The target is holo-[acyl-carrier-protein] synthase from the Terrabacteria group, the enzyme that attaches a phosphopantetheine arm to acyl carrier protein. The site is a largely helical surface with an adjoining loop, offering both hydrophobic side chains and exposed backbone.

The target sequence: MIIGVGVDIVEITRIAKILAGRGDKFLQRIFTGKELEVMPLKPATVAGRFAAKEAVVKALGVGIGLISWQEIEIIKDKLGKPKVKLTGKALKRAKVLGIAKIHLSISHSKTQAVAYVIGEG

The starting design, a 94-residue minibinder: GKLEKLYKKIIKTPDMKELIRLAKEYEKTGDNKVFAKIAKLLIKMAKKYGPKILVKLIKFLKKNDIDENGYYAVVLYLAAFRVFRKRGYDKYFQ

Every structure and every change in binding described here is a computational prediction, not an experimental observation.

At the outset, the binder's helix 5 lies across target Leu19, Leu27, Leu41 and Pro43, with helices 2 and 4 and a loop adding contacts around it. Mutations are always in the binder, and each variant is built on and compared with the reference, meaning the best design so far.

The first variant changes Tyr77 to Asn in helix 5, where the tyrosine only grazes target Leu19 and Asp24. Compared with the reference, the binder carrying it shows a predicted loss of affinity. No reliable pose emerges, and such light contacts hardly explain the loss, though asparagine is a poor helix former and may unsettle helix 5.

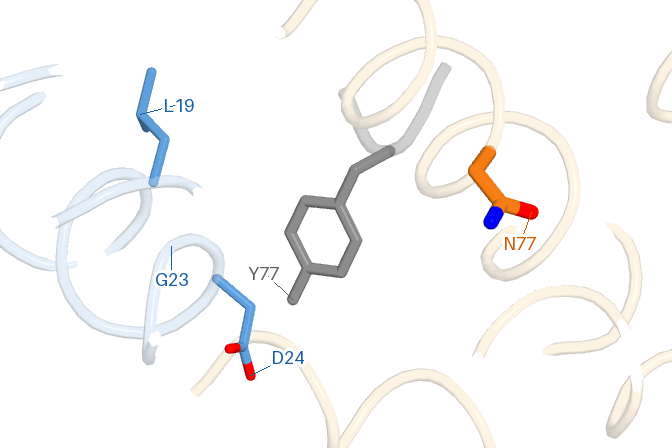
Tyr77 to Asn is overlaid on the reference pose, with the old side chain in gray, the new one in orange, and target Leu19, Gly23 and Asp24 in blue. Here and below, any dashes link polar atoms that lie close in one sampled model; the text goes by what most predictions agree on, which may be fewer bonds.

The next combines Glu27 to Trp, Lys62 to Arg and Phe93 to Arg. Lys62, in helix 4, rests on target Ala20 and hydrogen-bonds to its backbone, while Glu27 in helix 2 and Phe93 in helix 6 brush target Lys42 and Asp24, respectively. Incorporating these mutations is expected to reduce affinity. The binder's placement becomes uncertain, and the blame cannot be divided among them.

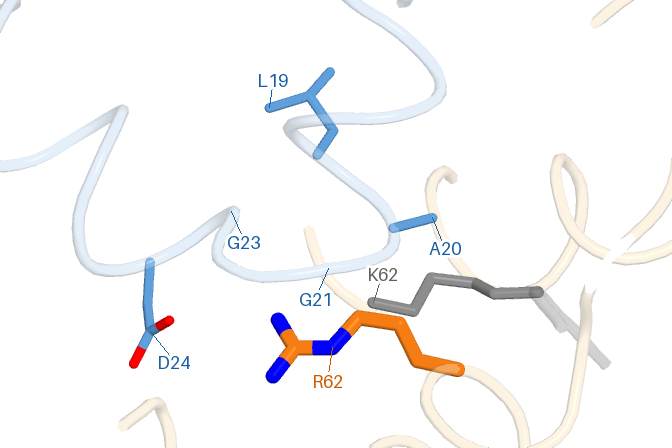
Lys62 to Arg is shown beside target Leu19, Ala20 and Gly21.

Another variant makes Glu27 to Ser, Leu41 to Ala, Ile66 to Asp and Arg87 to Gln. The loop residue Ile66 lies against target Ala16 and Lys17, and Glu27 skims target Lys42. The binder's own Leu41 (helix 3) and Arg87 (helix 5) have no lasting contact with the target. This set probably impairs binding, the prediction says, and it yields no dependable pose. A charge replacing a hydrophobic contact could be responsible, as could poorer packing within the binder.

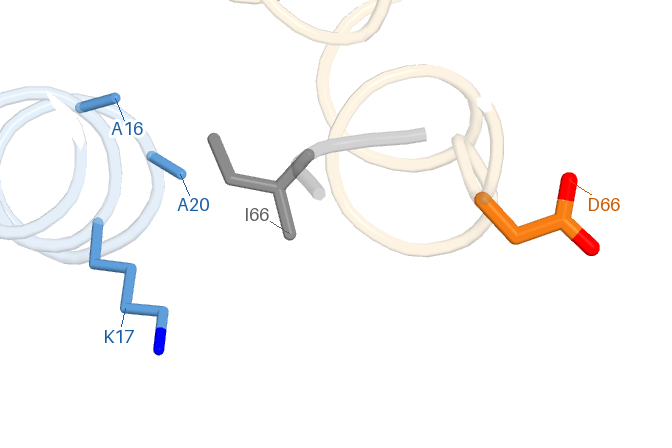
Ile66 to Asp is superimposed on the reference pose near target Ala16, Lys17 and Ala20.

Arg82 to His alters a helix 5 residue that hydrogen-bonds to the backbone of target Leu36 and Met39 and leans on target Leu41. With histidine there, predicted binding weakens. The complex is no longer modelled with confidence, but histidine presumably lacks the reach and the array of hydrogen-bond donors that suit arginine to exposed carbonyls.

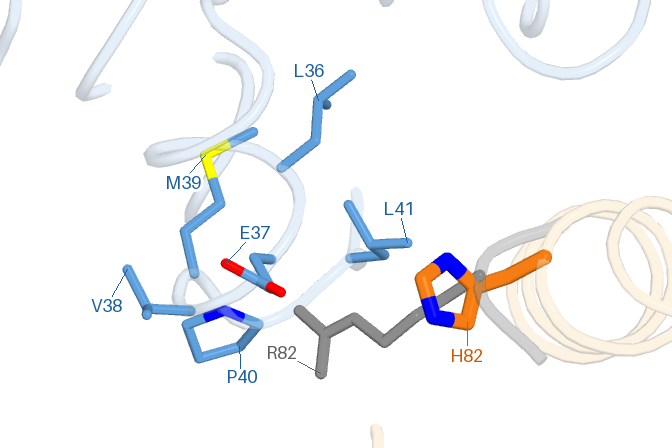
Arg82 to His faces the target stretch from Leu36 to Leu41.

Tyr26 to Ile, Tyr71 to Gln, Arg82 to Ile and Arg85 to Ile come together. Tyr26 in helix 2 hydrogen-bonds to the backbone of target Leu41, and the loop residue Tyr71 covers target Ile12, Ala16 and Pro43. Arg82 makes the bonds just described, while nearby Arg85 just reaches target Leu36. The computed consequence is weakened binding, with no trustworthy pose. Isoleucine's side chain cannot replace the hydrogen bonds of Tyr26 or Arg82, which may be part of the reason.

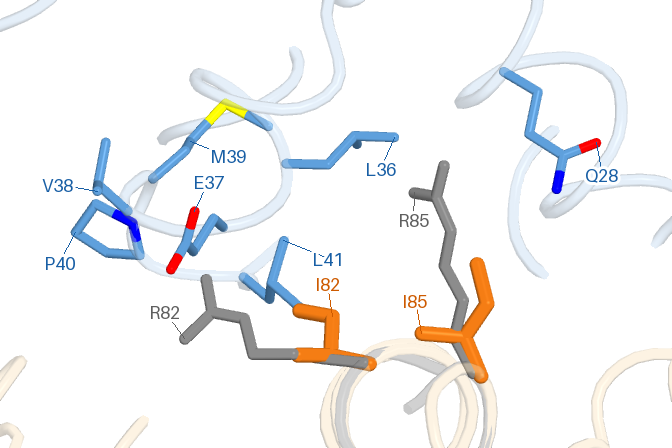
Arg82 to Ile and Arg85 to Ile are laid over the reference pose near target Leu36, Met39 and Leu41.

A tighter cluster comprises Tyr71 to Asp, Val74 to Thr, Val75 to Glu and Leu78 to Val. Just past Tyr71 and its patch, in helix 5, Val74 meets target Leu19 and Pro43, Val75 meets target Lys42, and Leu78 meets target Leu19 and Leu41. Relative to the reference, this binder shows a loss of modelled affinity and cannot be placed reliably. A smaller, more polar face is plausibly a poor match for this hydrophobic surface.

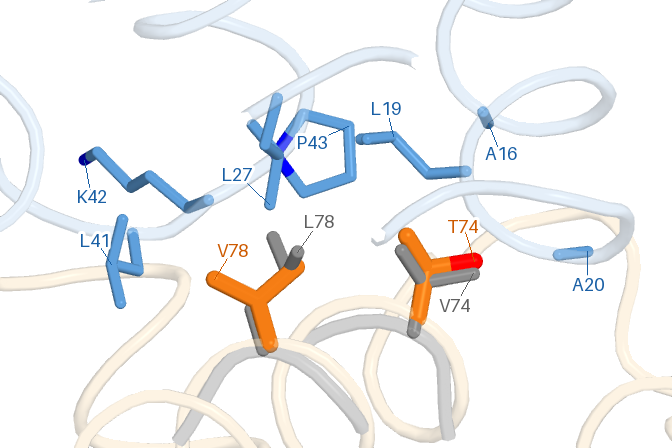
Leu78 to Val and Val74 to Thr are overlaid on the reference pose among target Leu19, Leu41 and Pro43.

Next are Asp67 to Trp, Val74 to Phe and Phe81 to Tyr. The loop residue Asp67 lightly touches target Lys17, Val74 sits on target Leu19 and Pro43, and Phe81 in helix 5 lies against target Asp24, Leu27 and Gln28. Introducing them is predicted to reduce affinity. There is no convincing pose to inspect, so crowding at position 74 is only a guess.

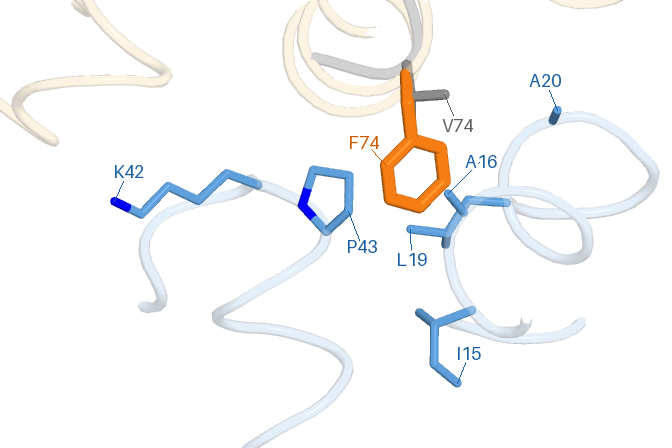
Val74 to Phe is superimposed on the reference pose beside target Ala16, Leu19 and Pro43.

Another variant joins Lys56 to Arg, Lys62 to Ala and Phe81 to Tyr. Lys56 in helix 4 has no persistent target contact, Lys62 bonds to the backbone of target Ala20, and Phe81 lies on target Asp24, Leu27 and Gln28. By the prediction, this combination probably improves binding greatly, and it becomes the reference.

Tyr81 stays against target Asp24 and Leu27 and hydrogen-bonds to target Gln28. Ala62 still touches target Ala20 without the hydrogen bond, and Arg56 remains unengaged. Elsewhere, binder Tyr26 settles against target Leu41 and Lys42 and binder Phe35 against target Leu41, while binder Val75 leaves target Lys42. The binder may be seating more snugly, but no single mutation can take the credit.

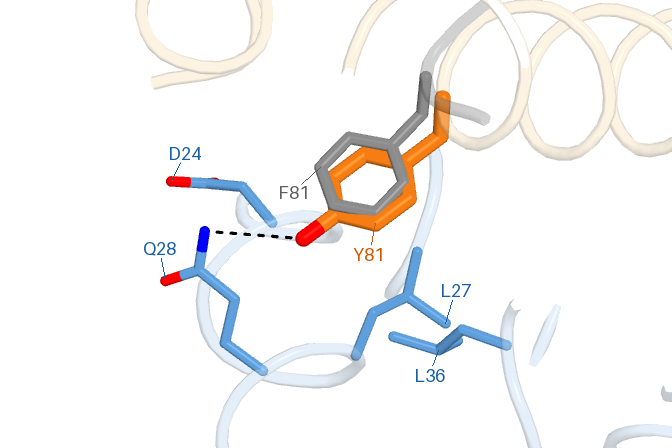
Phe81 to Tyr is shown with target Asp24, Leu27, Gln28 and Leu36.

Phe93 to Leu changes a helix 6 residue that now presses on target Asp24. With leucine there, predicted binding improves, and the mutation is carried forward. Leu93 only grazes that aspartate. Binder Lys59 gains a hydrogen bond to the backbone of target Gly21, and binder Lys63 and Ile66 pick up target Ala20 and Lys17, respectively. In exchange, binder Tyr77 and Leu78 lose contact with target Leu19 and Val46, respectively, and Tyr81 loses its bond to target Gln28. Removing a bulky ring beside a charged residue may let the binder shift favorably.

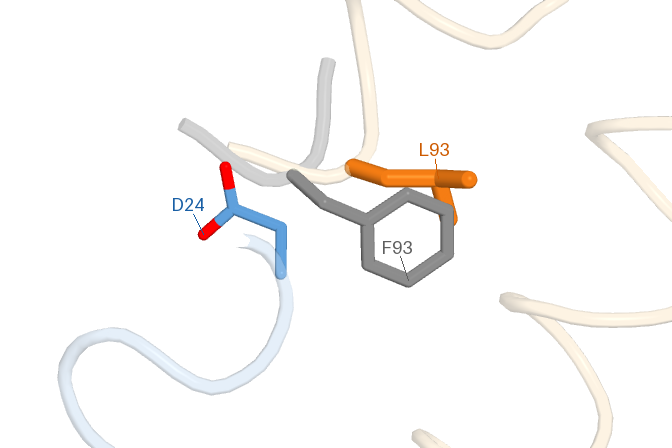
Phe93 to Leu appears next to target Asp24.

On this background come Tyr71 to Asp, Leu78 to Ile and Tyr81 to His. Tyr71 covers target Ile12, Thr13, Ala16 and Pro43; Leu78 nestles among target Leu19, Leu27, Leu41 and Lys42; and Tyr81 meets target Asp24, Leu27 and Leu36. The predicted consequence is greatly weakened binding, without a credible pose. Disturbing hydrophobic packing along so much of the interface is a likely cause.

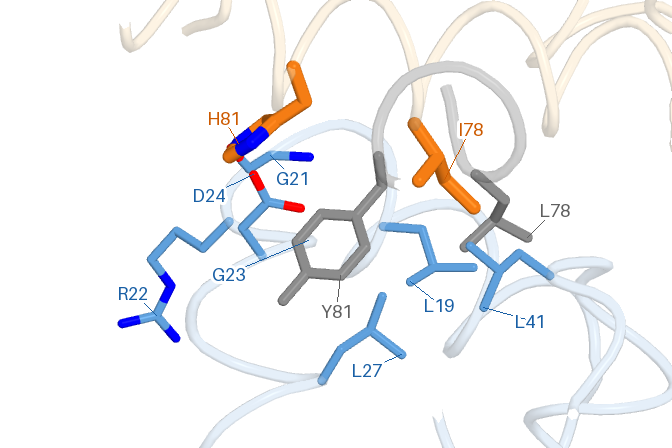
Leu78 to Ile and Tyr81 to His are drawn with target Leu19, Asp24, Leu27 and Leu41.

Val74 to Trp replaces a side chain lodged between target Ala16, Leu19 and Pro43. Against the reference, the tryptophan variant shows a large loss of computed affinity. Its position on the target is uncertain, and the simplest inference is that an indole cannot fit in a space suited to valine.

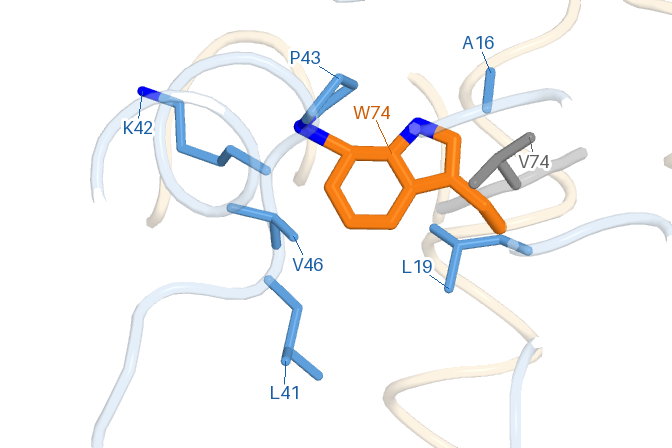
Val74 to Trp is shown near target Ala16, Leu19, Pro43 and Val46.

The following variant carries Glu27 to Asp, Leu78 to Val and Arg82 to Gln. Glu27 brushes target Lys42, Leu78 sits among the target's leucines, and Arg82 now bonds to the backbone of target Leu36, Glu37 and Met39. Incorporating these is expected to reduce affinity sharply. No pose is well defined, but each side chain is shorter, and those at 78 and 82 may no longer reach their partners.

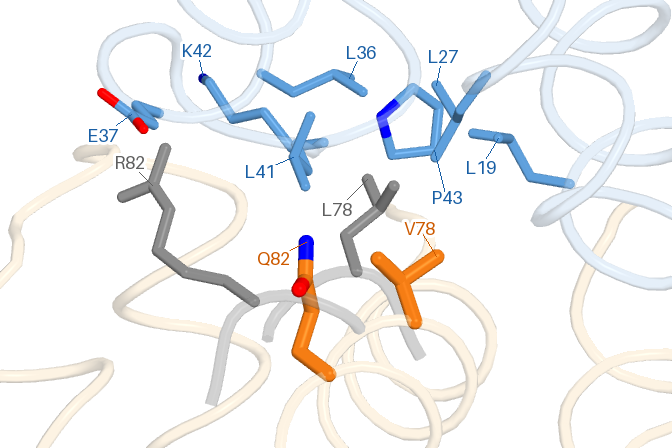
Leu78 to Val and Arg82 to Gln appear with target Leu19, Leu27, Leu36, Glu37 and Leu41.

Then come Asn64 to Leu, Ile66 to Val, Tyr71 to His and Tyr89 to Leu. Asn64 (helix 4) and Tyr89 (helix 6) make no stable target contact, whereas Ile66 touches target Ala16 and Lys17, and Tyr71 spans target Ile12, Thr13, Ala16 and Pro43. As modelled, the set probably improves binding, and it becomes the reference.

His71 keeps only target Ala16 and Pro43, and Leu64, Val66 and Leu89 have no consistent partner on the target. Meanwhile, binder Val75 gains target Pro43 and Leu78 regains target Val46. A less bulky loop might let helix 5 sit closer, although effects within the binder could matter as much.

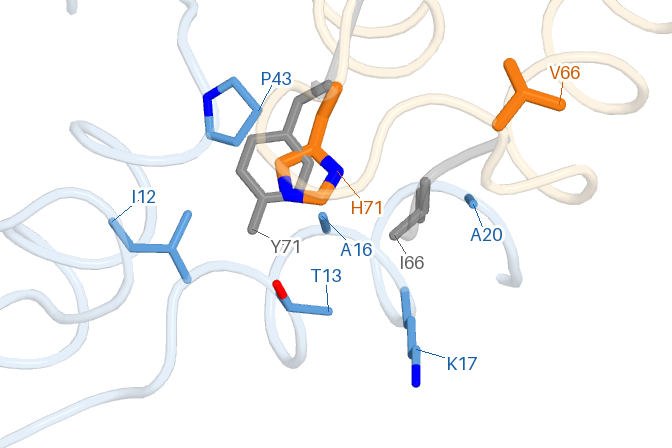
Tyr71 to His and Ile66 to Val are shown near target Ile12, Ala16, Lys17 and Pro43.

Ala62 to Lys, Leu78 to Val and Leu93 to Phe form the next variant. Ala62 rests on target Ala20, Leu93 skims target Asp24, and Leu78 contacts target Leu19, Leu27, Leu41, Lys42 and Val46. With these mutations, predicted binding weakens greatly, and no reliable pose remains. Shortening Leu78 may leave a central gap, but the variant also undoes the favorable leucine at 93 and changes position 62, so the cause is not isolated.

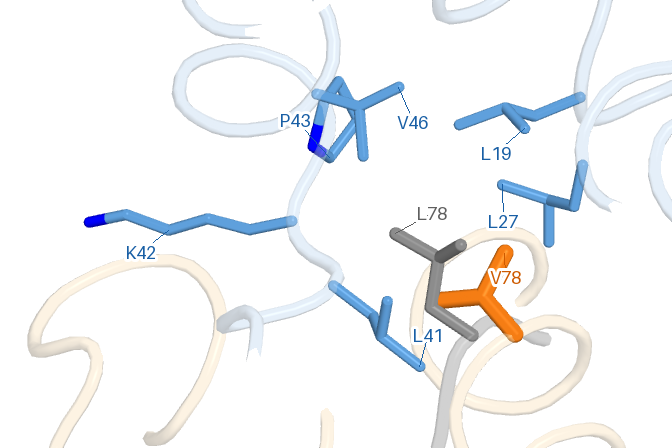
Leu78 to Val is drawn among target Leu19, Leu27, Leu41 and Val46.

Val74 to Leu revisits the contact with target Ala16, Leu19 and Pro43. The modelled consequence is weakened binding. Leu74 keeps those partners and adds target Ala20, binder Val66 reaches target Lys17, and binder Lys86 forms a salt bridge with target Glu37. However, His71 loses target Ala16 and Val75 loses target Pro43. The larger side chain may prop its neighbors away from the surface, at a cost the new contacts do not repay.

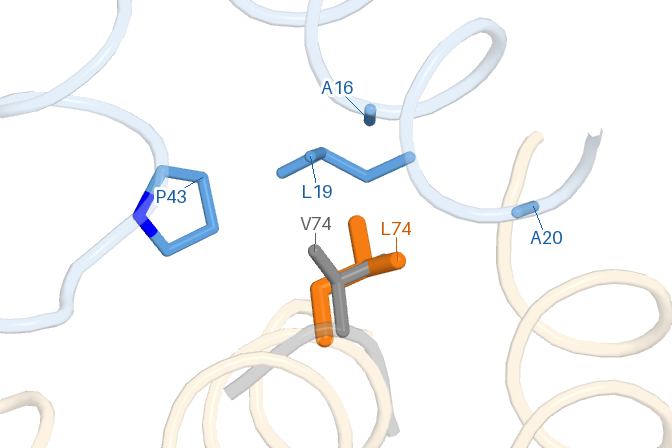
Val74 to Leu is shown with target Ala16, Leu19, Ala20 and Pro43.

Another combination is Arg56 to Lys, Asn69 to Gly, His71 to Tyr and Leu93 to Phe. Arg56 and the loop residue Asn69 do not steadily engage the target, His71 lies on target Ala16 and Pro43, and Leu93 grazes target Asp24. Compared with the reference, this binder shows a predicted loss of affinity.

Tyr71 adds target Ile12 and Thr13, Val66 meets target Ala16 and Lys17, and Tyr81 recovers its bond to target Gln28. Lys56 and Gly69 stay unengaged, and Phe93 only brushes target Asp24. Against that, Lys59 loses its bond to target Gly21, Val74 loses target Ala16, and Val75 loses target Pro43. The loop's gains may come at the expense of helix 5, or glycine may make the loop too flexible.

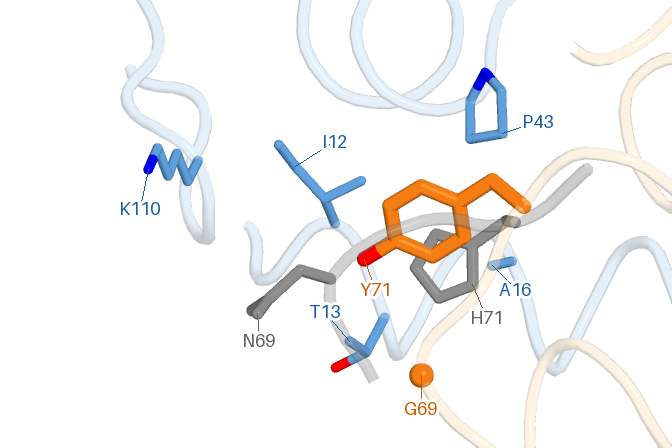
His71 to Tyr and Asn69 to Gly appear with target Ile12, Thr13, Ala16 and Pro43.

The best design overall therefore carries Lys56 to Arg, Lys62 to Ala, Asn64 to Leu, Ile66 to Val, Tyr71 to His, Phe81 to Tyr, Tyr89 to Leu and Phe93 to Leu. It is predicted to bind far better than the start, and its interface is modelled with confidence.

Its sequence: GKLEKLYKKIIKTPDMKELIRLAKEYEKTGDNKVFAKIAKLLIKMAKKYGPKILVRLIKFLAKLDVDENGHYAVVLYLAAYRVFRKRGLDKYLQ

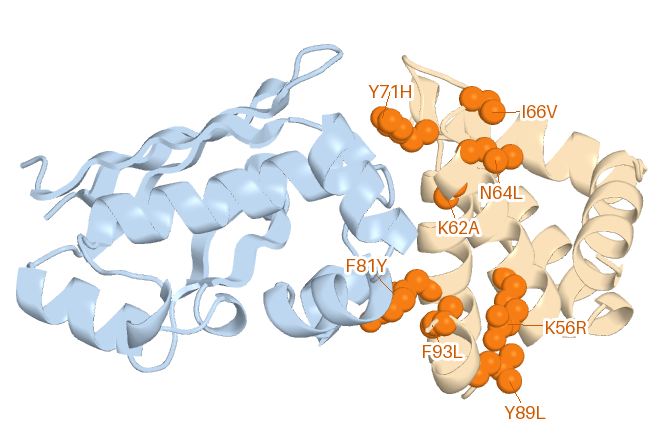
The whole final complex shows the target in pale blue and the binder in pale orange, with side chains that differ from the start as orange spheres.

Against this target, the predictions favor a closely fitted hydrophobic face on binder helix 5. Position 74 prefers a compact valine against target Ala16, Leu19 and Pro43, since even leucine does worse and tryptophan much worse. Leucine is favored at 78, among target Leu19, Leu27 and Leu41, although valine and isoleucine lose there only in combination with other mutations. Arginine at 82 supplies a long hydrogen-bond donor for the backbone of target Leu36, Glu37 and Met39. Tyrosine is preferred over asparagine at 77, where it ends up touching target Gly23 and bonding to the backbone of target Asp24. A large aromatic ring appears to suit 81, while its bond to target Gln28 seems dispensable.

Around that core, the best design holds target Leu41 with binder Tyr26 and Phe35, target Pro43 with Val75, and target Ala20 and Gly21 with helix 4. The predictions favor leucine over phenylalanine at 93 and, as parts of combinations, smaller residues at 62, 66 and 71. They argue against acidic residues on the hydrophobic face, extra bulk at 74, shorter side chains at 78 or 82, and adding contacts at the rim when that loosens the fit of helix 5.